The target is large ribosomal subunit protein uL29 from Saprospira.

Target sequence: MDKIKATSMTDEQLREALEQAETALHEMVYQHNVSALARPSDLKLARKNIARIKTELRARELKQLEEAGDLKRDRIRARRKKK

Starting nanobody (VHH), numbered sequentially: QVQLVESGGGPVEAGGSLRLSCAASGRTFFIYAMAWFRQAPGKEREFLSVLKKVRGRISIADSVKGRFTMSRDPAKITVYLQMNGLKPEDTAVYYCAATRSLEARGLRPPEDYADWGQGTQVTVSS

Predicted structure:
Amino acid sequence: MDKIKATSMTDEQLREALEQAETALHEMVYQHNVSALARPSDLKLARKNIARIKTELRARELKQLEEAGDLKRDRIRARRKKK
Amino acid sequence: QVQLVESGGGPVEAGGSLRLSCAASGRTFFIYAMAWFRQAPGKEREFLSVLKKVRGRISIADSVKGRFTMSRDPAKITVYLQMNGLKPEDTAVYYCAATRSLEARGLRPPEDYADWGQGTQVTVSS
């Protein structure tokens, strides 16, 4: 399993990749418990890729919220009085 | 590692049908998509069809659409290529391939696929 470059993917690709990675992790955990096919490093890489996808999706969501929040703060600052 | 084994090839009359199988074994939890390709003598590898594991979405090349159908075993890790209306120009080695890349987009170039079977020969006689 390769390290994912989530920043180069669309939101749709990231959501699909997240489903794939979570399904793979569930299969690895099952196979780890019943056989030696999945290694600890495979599990670790899968968990890291899931985290990378979730972080990128959240970062895109926060960026949109920050833009909205910046507009609100700009309106408040424009009305703020100095005492 | 993942191992892919194709079967079901062989000689067939023009107009006939064949069903190819590809069984995956080993560390199959890394497989995100499986595809069929073929290669005729002296030609480049040609994309035929791909199935994505999680959503089960199938894409098939226009050149074989309506004649070839891809499917999977509900128990997973085995895919099929049903070939109907076979023509002499379908004569080729047929390959199964699998990708482990979460970043793959079109899944049509052979470069998107990390694991390949040995291939199975299909020979269509007039």
């Amino acid at each position: 399993m390769d390290k994912i470059k989530a920043t180069s993917m669309t939101d749709e690709q990231l959501r699909e990749a997240l489903e794939q990675a979570e399904t793979a992790l569930h299969e690895m955990v099952y196979q780890h418990n019943v056989s030696a096919l999945a290694r600890p490093s495979d599990l670790k890489l899968a968990r890291k890729n899931i985290a990378r996808i979730k972080t990128e999706l959240r970062a895109r969501e926060l960026k949109q919220l920050e833009e909205a929040g910046d507009l609100k703060r700009d309106r408040i600052r424009a009305r703020r009085k100095k005492k | 590692q993942v191992q892919l084994v194709e079967s079901g090839g062989g000689p067939v009359e023009a107009g006939g049908s064949l069903r190819l199988s590809c069984a995956a074994s080993g560390r199959t939890f890394f497989i995100y998509a499986m595809a069929w390709f073929r290669q005729a003598p002296g030609k480049e590898r040609e994309f035929l069809s791909v199935l994505k594991k999680v959503r089960g979405r199938i894409s098939i090349a226009d050149s074989v659409k309506g004649r070839f159908t891809m499917s999977r075993d509900p128990a997973k890790i085995t895919v099929y290529l049903q070939m109907n209306g076979l023509k002499p120009e379908d004569t080729a080695v047929y390959y199964c391939a699998a990708t482990r890349s979460l970043e793959a987009r079109g899944l049509r170039p052979p470069e998107d696929y990390a694991d390949w079977g040995q291939g199975t020969q299909v020979t269509v006689s007039s």

All structures and effects on binding described here are computed, not measured.

## Step 1: T28Q and Y32L

Checked in silico, the binder swaps T28Q and Y32L look like a wash. In CDR1, T28 only grazes target Q31, and Q28 finds no steady partner. L32 still packs against target Q20 but lacks the backbone hydrogen bond that Y32 makes to it. New packing of binder L102 on target M1 and A21 may offset that loss. The starting design remains the parent.

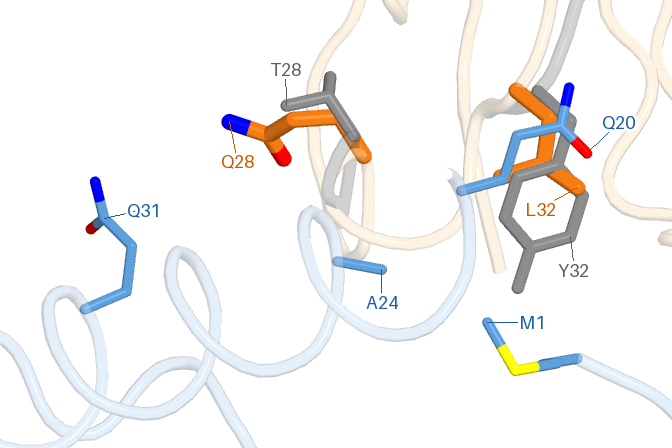
Y32L and T28Q near target M1, Q20, A24 and Q31, with old side chains gray, new ones orange and target residues blue. In every panel, a dashed line is a polar contact in that particular model; the discussion ignores those that don't recur across predictions.

## Step 2: K52R and E103S

The predicted verdict on K52R with E103S is stabilizing for binding. In CDR2, arginine keeps the packing and salt bridge that lysine makes with target E16. In CDR3, S103 retains the hydrogen bond to the backbone of target K5 but gives up packing on I4 and K5. Shedding a negative charge near an acidic target helix may help, although the contacts show no clear gain. Both swaps are carried forward.

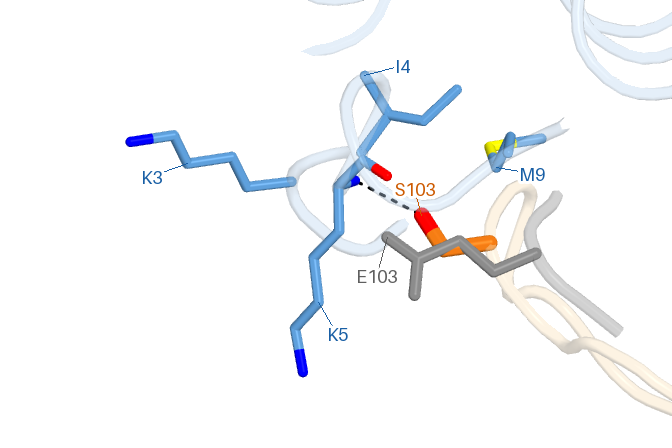
E103S beside target K3, I4, K5 and M9.

## Step 3: F30Y and Y32F

F30Y with Y32F is predicted to render the binder more potent at binding the target. Y30 preserves the packing on target M1, M28 and D42 and adds a hydrogen bond to D42, a natural partner for its hydroxyl. F32 reaches beyond target Q20 to M1 and A24, nonpolar neighbors that plausibly suit a ring without a hydroxyl. Binder F29 gains packing on target Q31, while binder R27 loses its salt bridge to target D42. Both swaps join the parent.

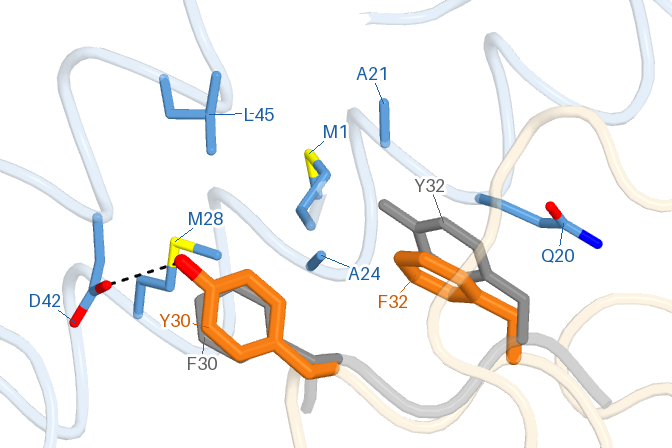
F30Y and Y32F among target M1, Q20, A24, M28 and D42.

## Step 4: R57I and S103G

In silico, R57I with S103G should raise affinity. I57 forfeits a salt bridge to target E16 and makes no lasting contact. Position 103 exchanges its bond to target K5 for backbone hydrogen bonds to Q13 and Q20, suggesting that glycine lets CDR3 settle against the helix. Binder V54 also gains packing on target T23, and binder L102 on target Q20. Both swaps are kept, though their separate contributions are unknown.

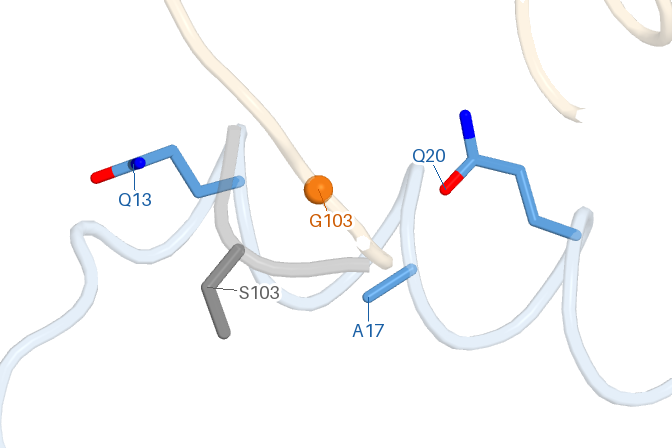
S103G near target Q13, A17 and Q20, with the old binder laid onto the new pose.

## Step 5: T28N and Y30R

The expected effect of T28N with Y30R on affinity is strongly detrimental. The variant cannot be placed reliably on the target, so its contacts are unknown. In the parent, T28 merely brushes target E27, whereas Y30 packs on target M1, M28 and D42 and bonds to D42, making loss of the ring the likelier cause. The parent stands.

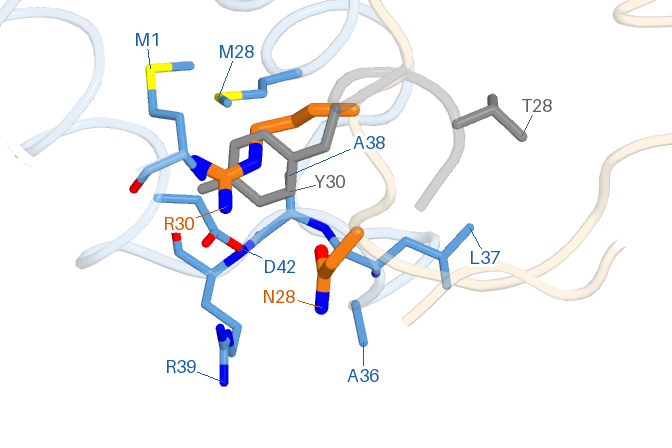
Y30R and T28N laid onto the parent's pose, near target M1, M28, R39 and D42.

## Step 6: F29Y and Y30M

Modelled together, F29Y and Y30M look about even with the parent. M30 only skims the target, losing the hydrogen bond to target D42. Y29 leaves target E27, Q31 and L37, keeps M28 and A38, and bonds to D42 and the backbone of R39. One tyrosine thus appears to cover for the other. Neither swap is retained.

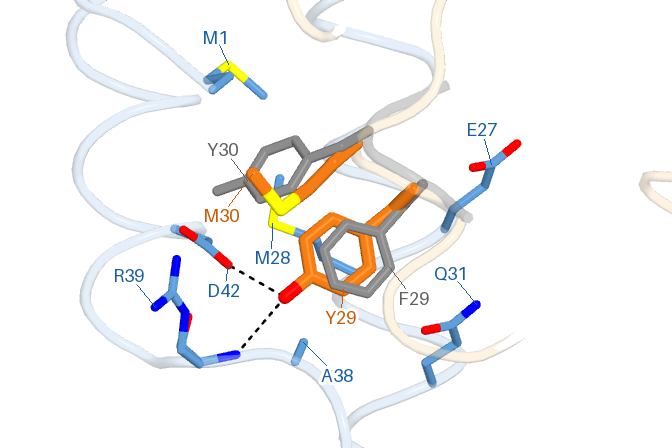
F29Y and Y30M with target M28, A38, R39 and D42.

## Step 7: G26D and G103E

For G26D with G103E, the computed verdict is strongly destabilizing for binding. D26 loses a faint contact with target L37. E103 returns to target I4 and K5 and touches M9, abandoning the backbone bonds to Q13 and Q20. Packing also thins at binder F29, Y30 and L102. Added negative charge may suit this acidic face poorly, and the pair is discarded.

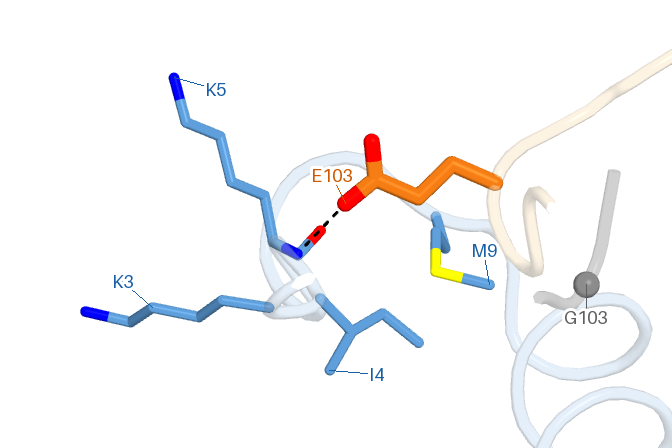
G103E near target I4, K5 and M9, with the old binder laid onto the new pose.

## Step 8: F29L and L102M

F29L with L102M renders the binder far less potent in the prediction, and no dependable pose emerges. In the parent, F29 spans target E27, M28, Q31, L37 and A38, while L102 nestles among target M1, I4, A17, Q20, A21 and N49. Both replacements remain hydrophobic, which suggests that shape matters at one or both sites. The parent is unchanged.

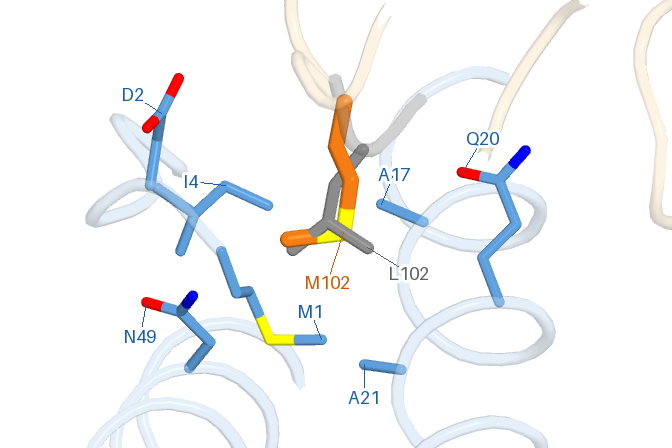
L102M among target M1, I4, A17, Q20, A21 and N49.

## Step 9: R55I and A104G

By computation, R55I with A104G should lower affinity. I55 still rests against target E16 but cannot replace the arginine's salt bridges to E12 and E19, a plausible source of the loss. Position 104 is marginal with either residue, although neighboring binder G103 loses its backbone bond to target Q13. Neither swap is kept.

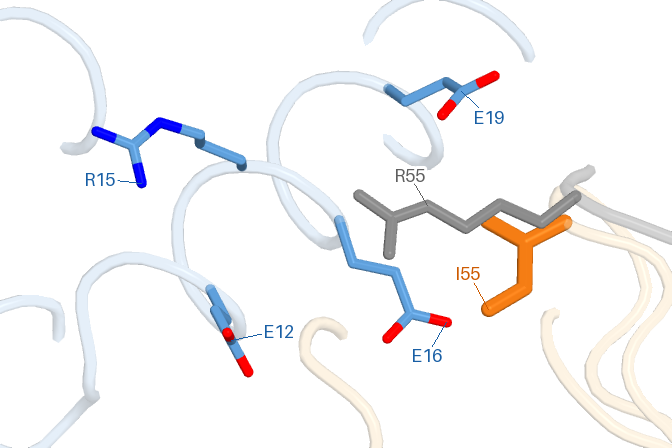
R55I facing target E12, R15, E16 and E19.

## Step 10: G103Q and R105D

Little effect on affinity is expected from G103Q with R105D. Q103 trades the backbone bonds to target Q13 and Q20 for packing on M9. Other hydrogen bonds may compensate: binder D105 adds one to target Q13, and the backbones of binder R100 and L102 bond to target D2 and Q20, respectively. Glycine is therefore replaceable in this setting, but the parent stays.

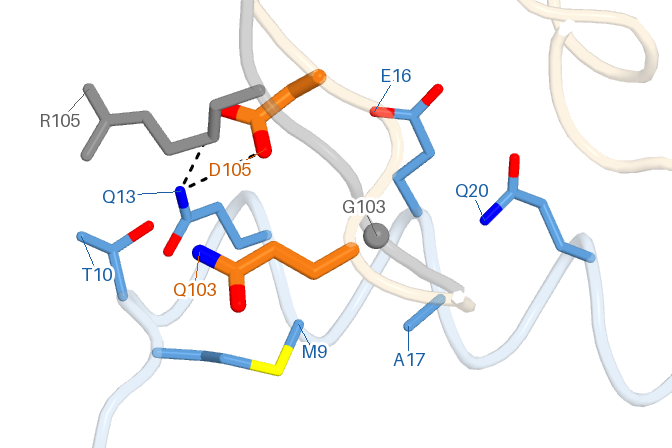
G103Q and R105D near target M9, Q13 and Q20.

## Step 11: R55Y and S101H

Checked in silico, R55Y with S101H looks like a major downgrade, with no trustworthy placement on the target. Tyrosine lacks the charge that pairs binder R55 with target E12 and E19. Histidine adds bulk where binder S101 lightly touches target Q20. Either could be responsible, and both are dropped.

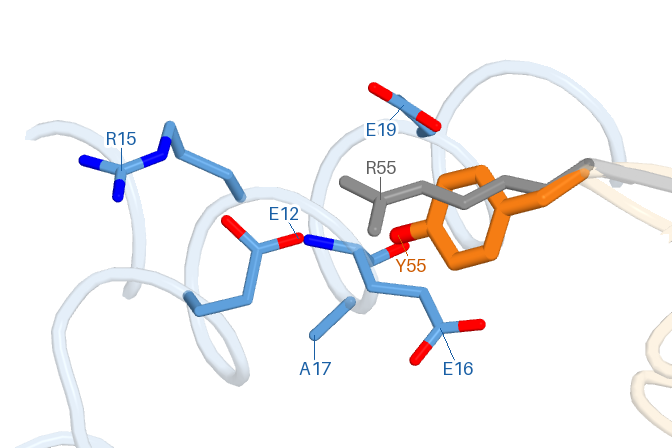
R55Y laid onto the parent's pose, beside target E12, E16 and E19.

## Step 12: F32K and V54T

The predicted verdict on F32K with V54T is severely destabilizing for binding. The variant's pose is uncertain, so any explanation rests on the parent. Lysine would bring a charge to where F32 meets target M1, Q20 and A24, and threonine would put a hydroxyl where V54 lies against target E19, Q20 and T23. Neither is adopted.

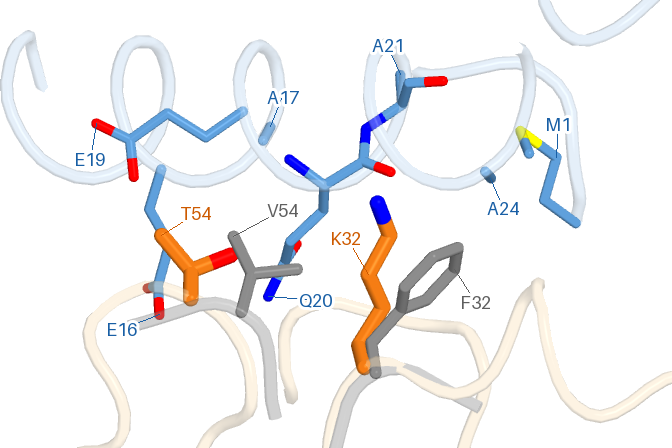
F32K and V54T laid onto the parent's pose, near target M1, E19, Q20 and A24.

## Step 13: Y30F and V54S

Y30F with V54S is predicted to make the binder less potent. F30 keeps the ring's packing but cannot hydrogen bond to target D42. The smaller, polar S54 loses valine's packing and only grazes target E16 and E19. Binder R27 also loses its bond to target L37, and binder R55 its salt bridge to target E12. Both swaps may contribute, and the parent is retained.

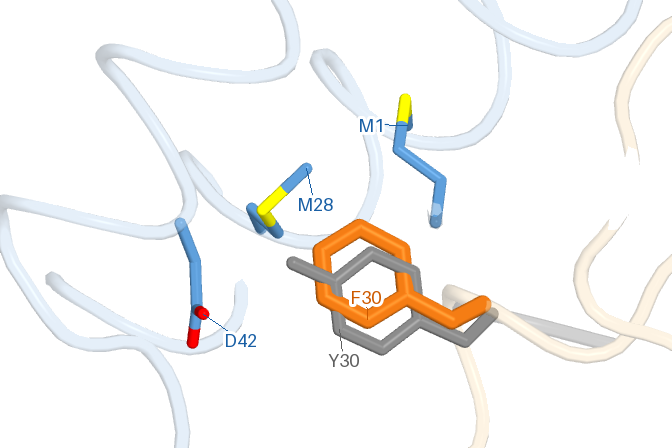
Y30F with target M1, M28 and D42.

## Step 14: L102H and R105K

In silico, L102H with R105K should reduce affinity. The more polar H102 leaves the largely nonpolar site around target I4, A17 and A21 for M9 and Q13, while K105 loses arginine's contact with target Q13. Contacts also change at binder F29, Y30 and F32, suggesting that the disturbance reaches CDR1. The swaps are set aside.

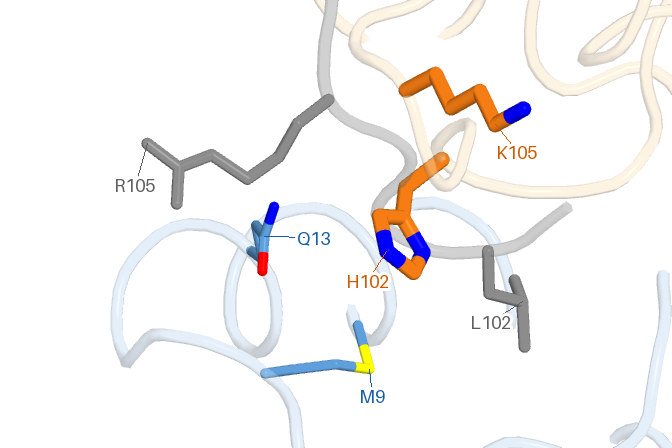
L102H and R105K near target M9 and Q13, with the old binder laid onto the new pose.

## Step 15: R27S and R52Y

The modelled effect of R27S with R52Y on affinity is detrimental. S27 removes a positive charge near target R39 but also loses the hydrogen bond to the backbone of target L37. Y52 gives up the salt bridge to target E16 and scarcely touches it. Binder R105 picks up that glutamate, apparently without making up the difference. The parent carries on.

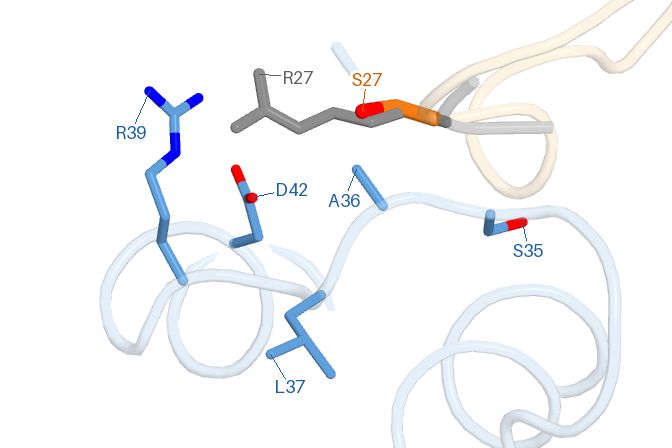
R27S near target L37, R39 and D42.

## Step 16: F29L and F32L

Tested computationally, F29L with F32L looks like a steep downgrade and yields no credible pose. The swaps remove two CDR1 rings, one lying across target M28, Q31 and their neighbors, the other on target M1, Q20 and A24. Leucine at 32 is tolerated in step 1, whereas F29L also features in the large loss of step 8. Suspicion therefore falls on position 29, without isolating it. Both swaps are rejected.

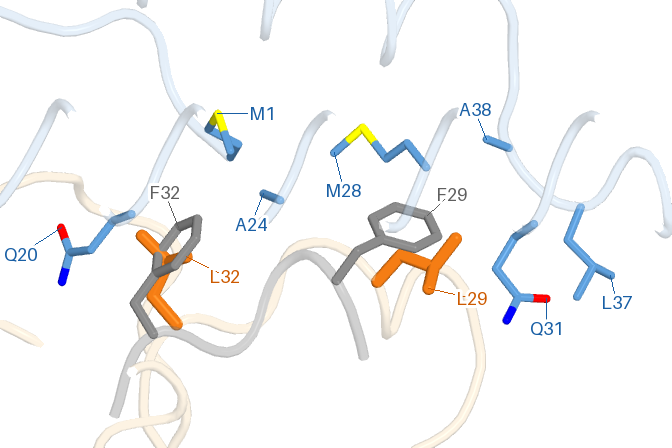
F29L and F32L among target M1, Q20, A24, M28, Q31 and L37.

## Step 17: R27Q and S101Q

For R27Q with S101Q, the computed verdict is stabilizing for binding. Q27 no longer packs against target R39 or holds a like charge beside it, yet, unlike serine in step 15, it keeps the hydrogen bond to the backbone of target L37. Q101, like S101, only brushes target Q20. Relief of repulsion is the more evident explanation, though Q101 may contribute. This variant becomes the parent.

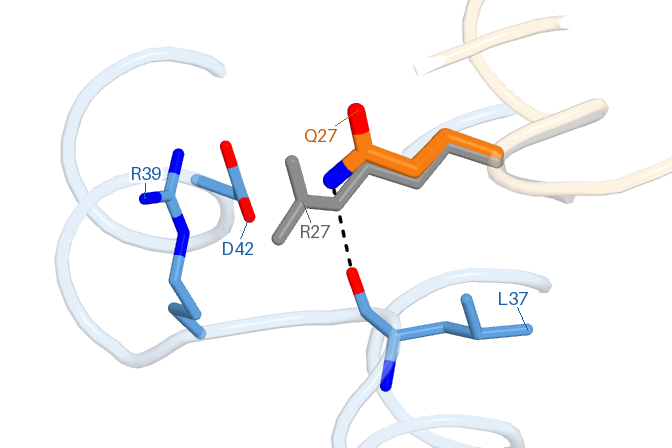
R27Q beside target L37, R39 and D42.

## Step 18: G26S and V54L

In the model, G26S with V54L should lower affinity sharply. S26 loses glycine's slight contact with target L37. L54 still packs on target E19 and Q20 but no longer on T23. Binder R52 loses its packing and salt bridge with target E16, and binder F29 parts from target L37. The longer leucine may displace CDR2, or CDR1 may need glycine's flexibility. Neither swap is kept.

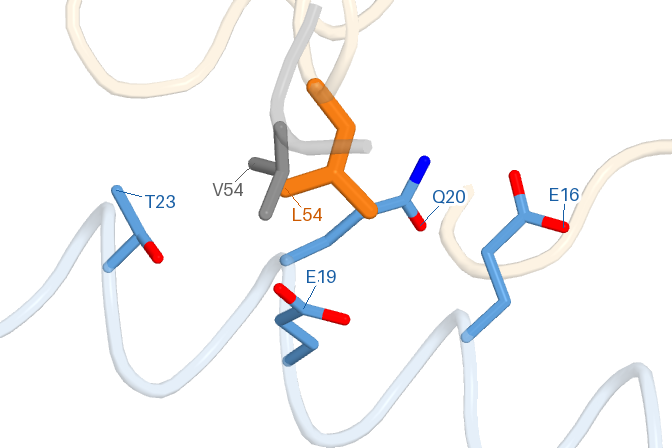
V54L against target E16, E19, Q20 and T23.

## Step 19: F32Y and L102Y

The expected effect of F32Y with L102Y on affinity is highly detrimental. Y32 gains a hydrogen bond to target E16 but leaves M1 and A24, and the bulkier Y102 loses target M1 and N49. Binder R55 loses its salt bridge to target E12, and binder G103 its bond to target Q20. The new hydrogen bond seems a poor exchange for this fit, and the parent stands.

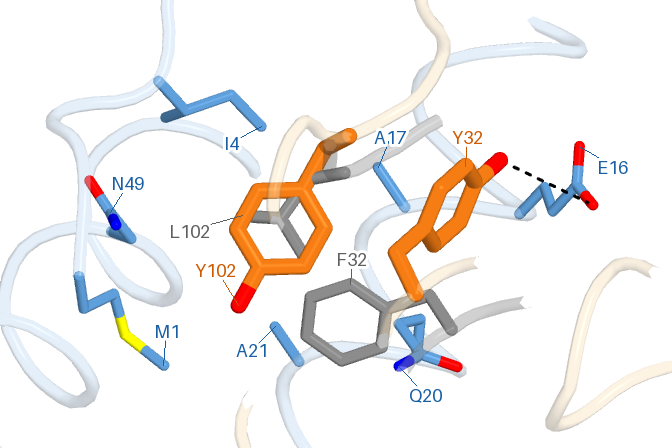
L102Y and F32Y among target M1, I4, E16, Q20 and N49.

## Final design and predicted preferences

The best design comes from step 17 and is predicted to bind far better than the start, with a confidently modelled interface. It carries R27Q, F30Y, Y32F, K52R, R57I, S101Q and E103G.

Final sequence: QVQLVESGGGPVEAGGSLRLSCAASGQTFYIFAMAWFRQAPGKEREFLSVLRKVRGIISIADSVKGRFTMSRDPAKITVYLQMNGLKPEDTAVYYCAATRQLGARGLRPPEDYADWGQGTQVTVSS

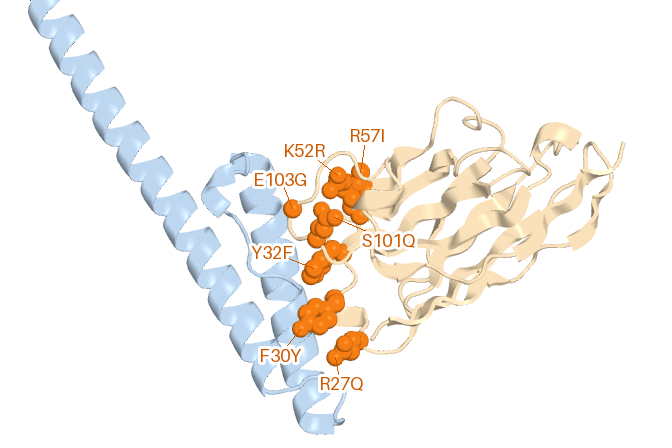
The final complex, with the target pale blue, the binder pale orange and side chains that differ from the start as orange spheres.

Because the swaps come in pairs, preferences at single positions are inferences. In CDR1, the predictions favor three aromatic rings: F29 around target M28 and Q31, Y30 with its hydroxyl on target D42, and F32 against target M1 and A24. A neutral Q27 reaches the backbone of target L37 without repelling R39.

In CDR2, they favor positive R52 and R55 facing target E12, E16 and E19, with a compact, nonpolar V54 between them. In CDR3, they favor L102 in the site lined by target M1, I4, A17 and A21, followed by G103, whose backbone bonds to target Q13 and Q20.

The predictions disfavor designs that remove the ring at binder position 29, put a positive charge at 30 or 32, neutralize 52 or 55, replace G26, V54 or L102, or restore glutamate at 103. Changes at the main contacts appear best tolerated when a neighboring residue takes over the lost hydrogen bonds.